# Fitting a helical minibinder to fungal mitochondrial Hsp10

The target was the fungal mitochondrial 10 kDa heat shock protein, Hsp10, the co-chaperonin of Hsp60. The site combined hydrophobic side chains on its strands and loops with a polar patch built around two arginines.

Target sequence: MSTLLKSANSLKPLLNRVLVQRAKAATKTASGIYIPEKNVEKLHQATVIATGPGVPNQNGSLEPTIVKAGDNVLIPSFGGSPVKINDEEYLLFSDREILAKIEN

Starting 79-residue minibinder: GLSEEEREFLELVKREVRSIYREALELGSIYYVEEAIRTFRILEREANELSGEARREAIRIFRIAINLLRELLRRLRRQ

Predicted structure:
């Protein structure tokens, strides 16, 4: 049993790392229109699942990650470490790699 | 031997350790390096809860990472 996956269905990101899950392709809309999953696999939207505690800034003060669990974010098409938890695919990024936060 | 789950875990740990070390180099921040060392010391202690080869491999990975980060810390402190 790994220390990073110590509890079932969870991963605890370190430092300024952020665990995200890509937005899933909509296979059908409310109207029943089929949208092939392949065409939406390049969506750069993801939901933040978990974050690390943050890191000290250059003044020595602890600075939390720039995003929180539940946030919707834009991620690059490259980078990140893939993680599979209970047959679901996730990505680990540094919070410095997150392109944007989608705010309401 | 290592189970498949243990093998996947160790591979993830190696990737994250390398990524954190690379970011530490890029930032050149004493505080980032110190926090990374502190984090890896905690994980090294937690790795003792694993058994067999997984325990030995996890401890080895964290000890190597801590040593590399300590060397980086010494270089940054001389600047």
């Amino acid at each position: 049993m790994s220390t990073l996956l110590k509890s079932a269905n969870s991963l605890k990101p370190l430092l300024n790392r952020v665990l995200v899950q890509r937005a899933k392709a909509a296979t059908k809309t409310a109207s029943g229109i089929y949208i092939p999953e392949k065409n939406v696999e390049k969506l750069h939207q993801a939901t933040v699942i978990a974050t690390g505690p943050g890191v000290p800034n250059q003044n020595g003060s602890l600075e939390p990650t720039i995003v929180k669990a539940g946030d919707n974010v834009l991620i690059p098409s490259f980078g990140g470490s893939p993680v599979k938890i209970n047959d679901e695919e996730y990505l680990l990024f540094s919070d410095r790699e997150i392109l944007a936060k989608i705010e309401n | 031997g290592l189970s498949e789950e243990e093998r996947e875990f160790l591979e993830l740990v190696k990737r994250e350790v390398r990524s954190i070390y690379r970011e530490a180099l890029e930032l050149g921040s004493i505080y980032y390096v110190e926090e990374a060392i502190r984090t890896f010391r905690i994980l090294e202690r937690e790795a003792n809860e694993l058994s067999g080869e997984a325990r030995r491999e996890a401890i080895r990975i964290f000890r190597i990472a801590i040593n590399l980060l300590r060397e980086l810390l010494r270089r940054l402190r001389r600047q």

All structures and binding effects described here were computed rather than observed in experiments. Each variant was made from, and compared with, the best design so far, called the baseline.

## Helix 2 and the target's loops

With Glu35Val + Ala36Glu + Glu46Asp, the binder was predicted to bind far less tightly. Binder Glu35 had rested against target Leu15 and Pro56, while Ala36 and Glu46 had only grazed target Leu15 and Thr3, respectively. The variant had no reliable pose. Shortening residue 35 or putting a charge beside a leucine could have hurt, but the mutations were not separated.

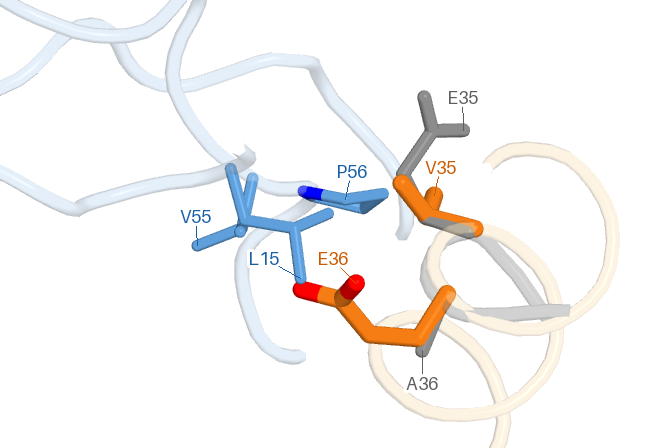
Glu35Val and Ala36Glu laid onto the baseline pose, with old side chains gray, new ones orange, and target Leu15, Val55 and Pro56 blue. Throughout, dashed lines are the polar contacts of just the one model drawn; only those that persist from model to model count as bonds in the text.

Between the baseline and the Leu50Trp variant, neither was clearly the better predicted binder. Leu50, in a binder loop, had no steady target contact. The tryptophan reached target Met1, as did binder Glu6, but a chain terminus is often mobile and may have offered little grip. Leu50 stayed.

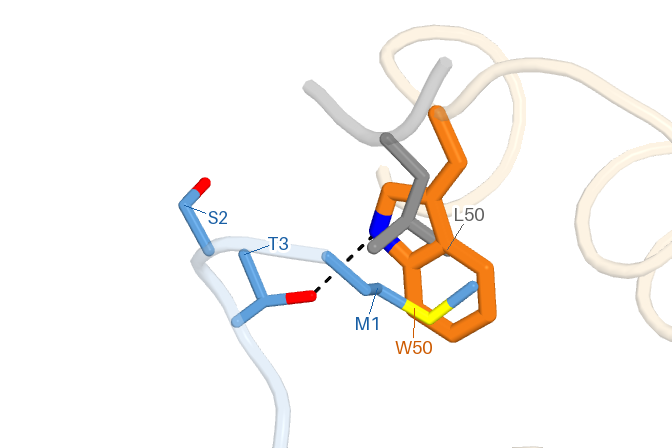
Leu50Trp beside target Met1, Ser2 and Thr3.

The Tyr31Ile variant was predicted to engage the target more strongly, and became the baseline. On binder helix 2, tyrosine had touched target Pro56, Gln58 and Gly60, and isoleucine kept Pro56 and Gln58. Elsewhere, binder Arg15 met target Pro82, and binder Tyr32 gained a hydrogen bond to target Asn16. The smaller hydrophobic side chain may have let both helices settle better.

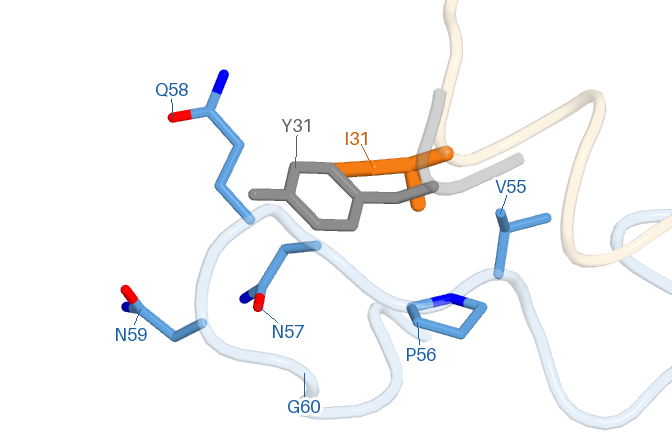
Tyr31Ile with the target stretch from Val55 to Gly60.

Once Leu43Phe was introduced, modelled binding became far looser, and the mutation was dropped. Binder Leu43 had nestled against target Leu4 and Leu14. The variant could not be placed with confidence, perhaps because a rigid ring did not fit among those leucines.

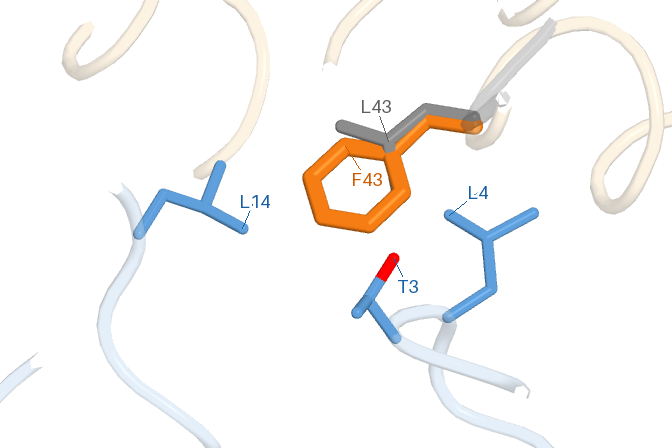
Leu43Phe laid onto the baseline pose, near target Thr3, Leu4 and Leu14.

## Across the two binding helices

With Leu12Tyr + Tyr32Phe + Leu43Gln, the binder was expected to bind far less tightly. Binder Leu12 had contacted target Val83, Tyr32 had touched target Val55 and hydrogen-bonded to Asn16, and Leu43 had met the target's leucines. The set added bulk, removed a hydrogen-bonding hydroxyl and made a hydrophobic position polar. No dependable pose emerged to show which mattered, and the baseline stood.

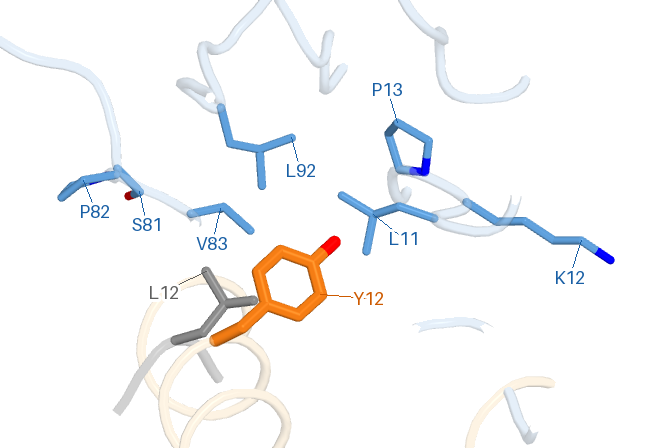
Leu12Tyr among target residues including Leu11, Val83 and Leu92.

Of the baseline and the Glu23Asn + Leu27Ile + Phe62Trp variant, the better predicted binder was the baseline, by far. Binder Glu23, on helix 1, had formed salt bridges with target Arg17 and Arg96 and hydrogen bonds with Asn16 and Ser94. Binder Leu27 had leaned on target Arg96, while Phe62 had no steady target contact. A short, neutral asparagine cannot make salt bridges, which made it a plausible culprit, but the pose was uncertain and the other mutations could have contributed.

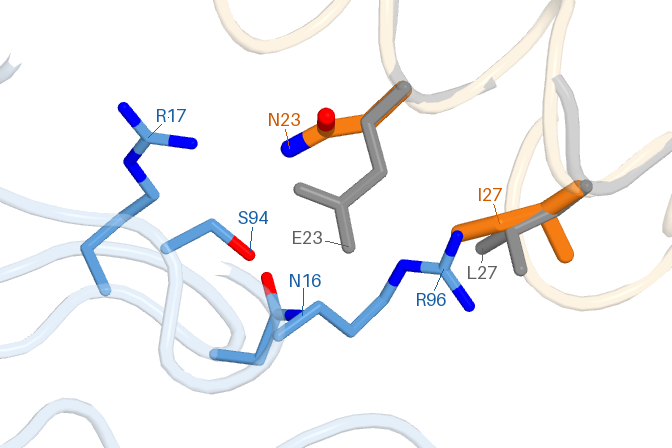
Glu23Asn and Leu27Ile laid onto the baseline pose, with target Asn16, Arg17, Ser94 and Arg96.

The Arg15Lys variant was computed to engage the target less strongly than the baseline did, and was not kept. On binder helix 1, arginine had lain against target Pro82 and hydrogen-bonded to its backbone, whereas lysine touched Ser81. Binder Glu26 gained a salt bridge to target Arg96, and binder Tyr32 switched its hydrogen bond from target Asn16 to Arg17. Positive charge alone was apparently not what position 15 needed.

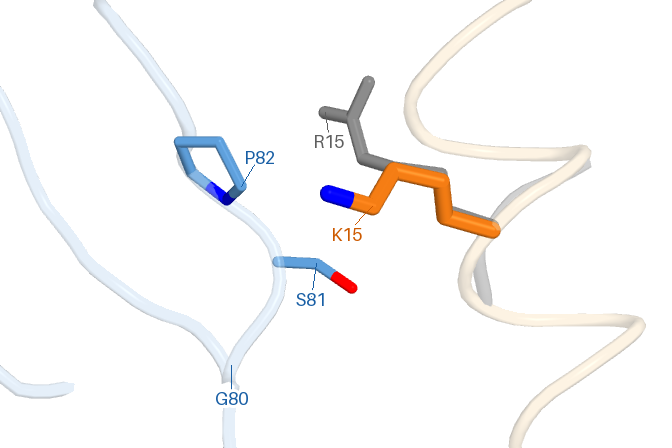
Arg15Lys beside target Gly80, Ser81 and Pro82.

Once Arg15Lys + Glu35Gln + Glu49Arg went in, predicted binding was far looser. Binder Arg15 had contacted target Pro82, Glu35 had met target Leu15 and Pro56, and Glu49 had no lasting target partner. The added net positive charge may have suited an arginine-bearing site poorly, but no trustworthy pose supported that idea, and Arg15Lys had already been unfavorable alone. None was carried forward.

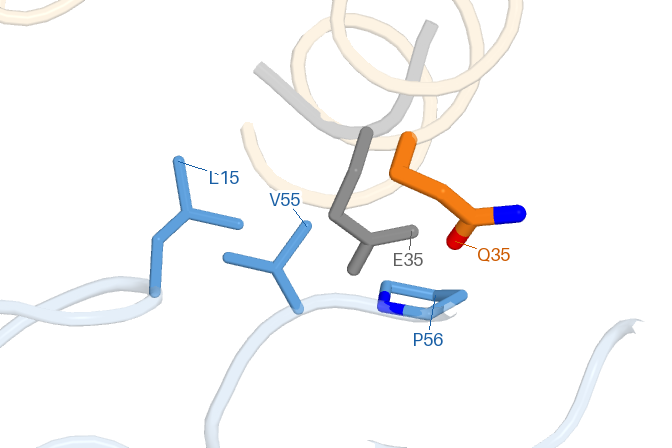
Glu35Gln with target Leu15, Val55 and Pro56.

With Leu43Tyr, the modelled binder held the target far less tightly. The packing of binder Leu43 against target Leu4 and Leu14 gave way to an unresolved pose. Together with the phenylalanine result, this suggested that aromatic bulk was unwelcome here, with or without a hydroxyl. The baseline was unchanged.

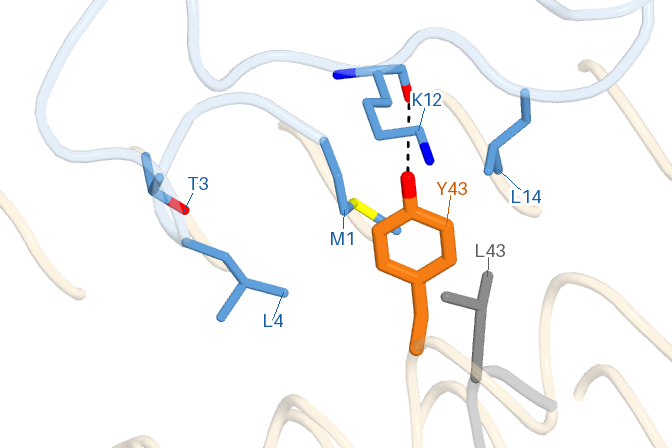
Leu43Tyr near target residues including Leu4, Lys12 and Leu14.

Between the baseline and the Glu16Asp variant, the predictions heavily favored the baseline. Binder Glu16 had made a salt bridge to target Arg17, a hydrogen bond to Ser81 and a packing contact with Leu92. Aspartate kept the charge but was one methylene shorter, and gave no convincing pose. Reach or packing surface therefore seemed to matter.

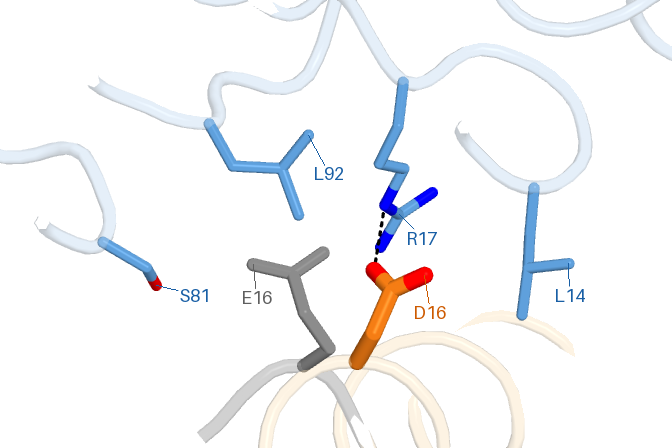
Glu16Asp with target Leu14, Arg17, Ser81 and Leu92.

## Helix 3, behind the interface

The Phe62Leu variant was predicted to engage the target far less strongly, and was discarded. Binder Phe62 had made no steady target contact and the variant had no reliable pose, so contacts did not explain the loss. The ring may have supported the binder's own fold.

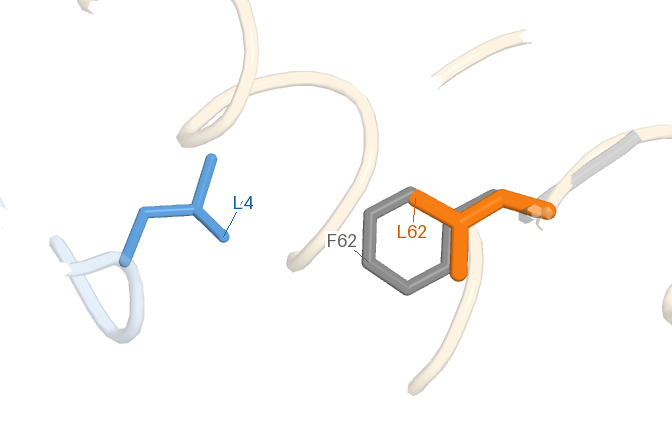
Leu4 of the target, with Phe62Leu laid onto the baseline pose.

## The target's strands, arginine patch and neighboring leucines

Once Arg15Ile was introduced, predicted binding became far tighter, and this variant became the baseline. Binder residue 15 gave up its contacts with target Pro82 and packed against Val83, a natural partner for a branched hydrophobic side chain. Binder Phe9 gained target Leu11, and binder Glu16 traded its salt bridge to target Arg17 and hydrogen bond to Ser81 for contacts with Leu11 and Pro13. Better nonpolar packing seemed to outweigh the lost polar bonds.

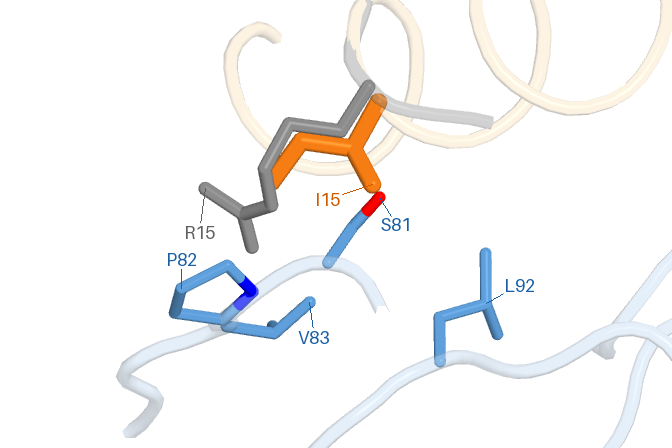
Arg15Ile, with the old binder laid onto the new pose, beside target Ser81, Pro82, Val83 and Leu92.

With Glu46Leu, the binder was expected to bind far less tightly, so glutamate stayed. On binder helix 2, Glu46 had only brushed target Ser2, Thr3 and Leu4, and the variant could not be placed reliably. Such faint contacts did not account for so large a loss.

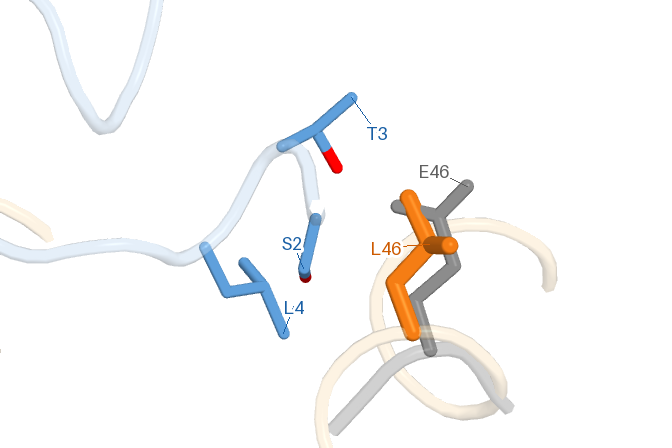
Glu46Leu laid onto the baseline pose, near target Ser2, Thr3 and Leu4.

Of the baseline and the Glu23Ile variant, the baseline was much the better computed binder. Isoleucine could replace neither binder Glu23's salt bridges to target Arg17 and Arg96 nor its hydrogen bonds to Asn16 and Ser94, and no credible pose remained. This mutation isolated position 23, supporting the inference that the polar patch needed a carboxylate.

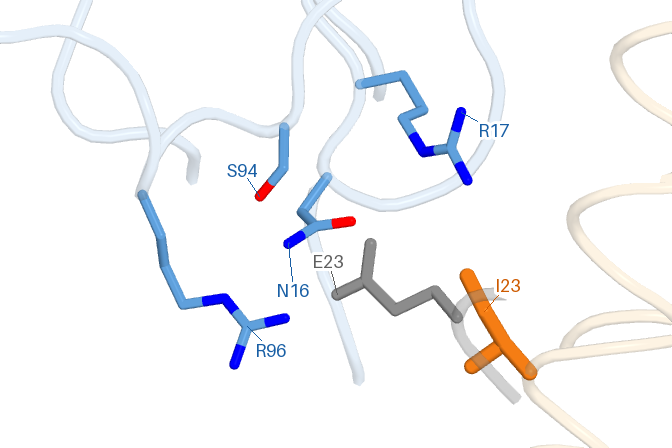
Glu23Ile with target Asn16, Arg17, Ser94 and Arg96.

The Leu12Tyr + Tyr32Phe + Leu43Gln variant, now built on the Ile15 baseline, was predicted to engage the target more strongly and was adopted. Binder Tyr12 kept leucine's contacts with target Leu11 and Val83 and added Leu92. Binder Phe32 stayed on target Val55 but lost the hydrogen bonds to Asn16 and Arg17, while Gln43 kept target Leu14 and released Leu4.

Elsewhere, binder Glu6 met target Leu4, binder Glu16 packed against target Arg17, and binder Ser19 gained a backbone hydrogen bond to that arginine. Binder Phe9 and Glu16 left target Leu11. No single mutation could be credited. The same set had fared far worse with Arg15 present, so Ile15 may have seated helix 1 in a way that accommodated it.

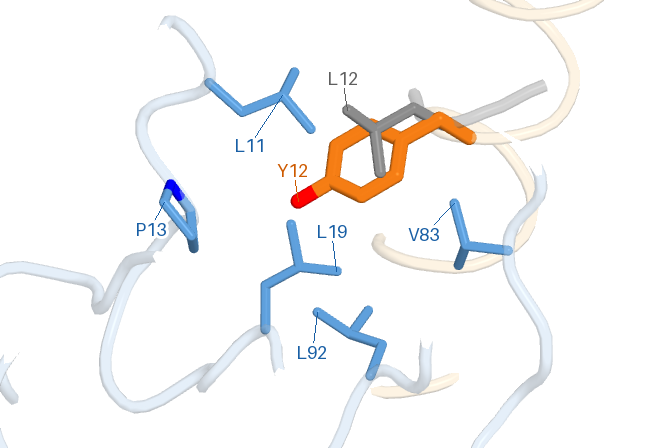
Leu12Tyr with target Leu11, Pro13, Leu19, Val83 and Leu92.

Once Ile20Trp went in, modelled binding was far looser, and the mutation was rejected. Binder Ile20 had sat against target Leu15 and Arg17. The variant had no settled pose, probably because the large indole crowded a closely packed spot.

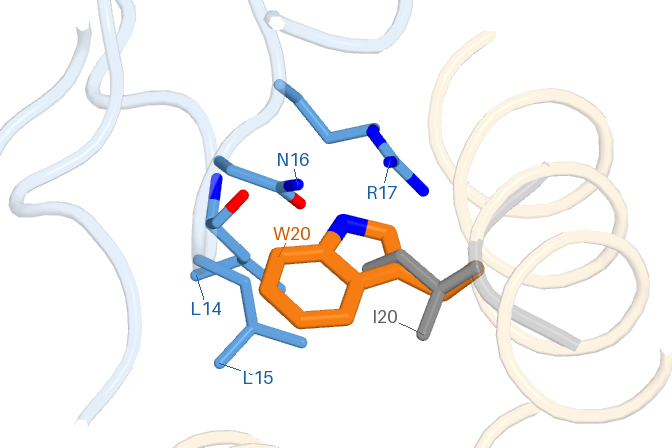
Ile20Trp laid onto the baseline pose, with target Leu14, Leu15, Asn16 and Arg17.

## The whole interface

The best design carried Leu12Tyr + Arg15Ile + Tyr31Ile + Tyr32Phe + Leu43Gln. Its interface was modelled with confidence, and its predicted binding was far better than that of the starting design.

Final sequence: GLSEEEREFLEYVKIEVRSIYREALELGSIIFVEEAIRTFRIQEREANELSGEARREAIRIFRIAINLLRELLRRLRRQ

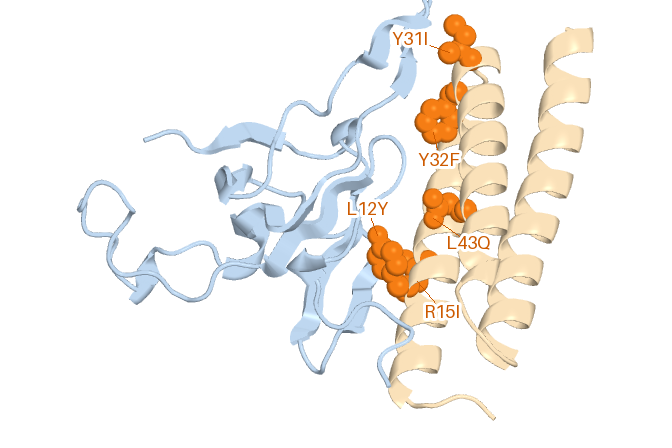
The final complex, with the target pale blue, the binder pale orange and side chains that differ from the start as orange spheres.

The predictions favored hydrophobic packing around an acidic anchor. On binder helix 1, that meant Glu23 facing target Arg17 and Arg96, isoleucine at 15 against target Val83, the full length of glutamate at 16, and isoleucine rather than tryptophan at 20. On helix 2, they favored isoleucine at 31 against target Pro56 and Gln58. Binder Tyr12, Phe32 and Gln43 helped as a set, and only with Ile15 in place.

They disfavored aromatic rings at binder position 43, loss of the carboxylate at 23, lysine at 15, and leucine at 46 or 62, even though those last positions had little or no target contact. Binder Glu35, against target Leu15 and Pro56, was changed only in unfavorable combinations, so keeping it was the cautious choice.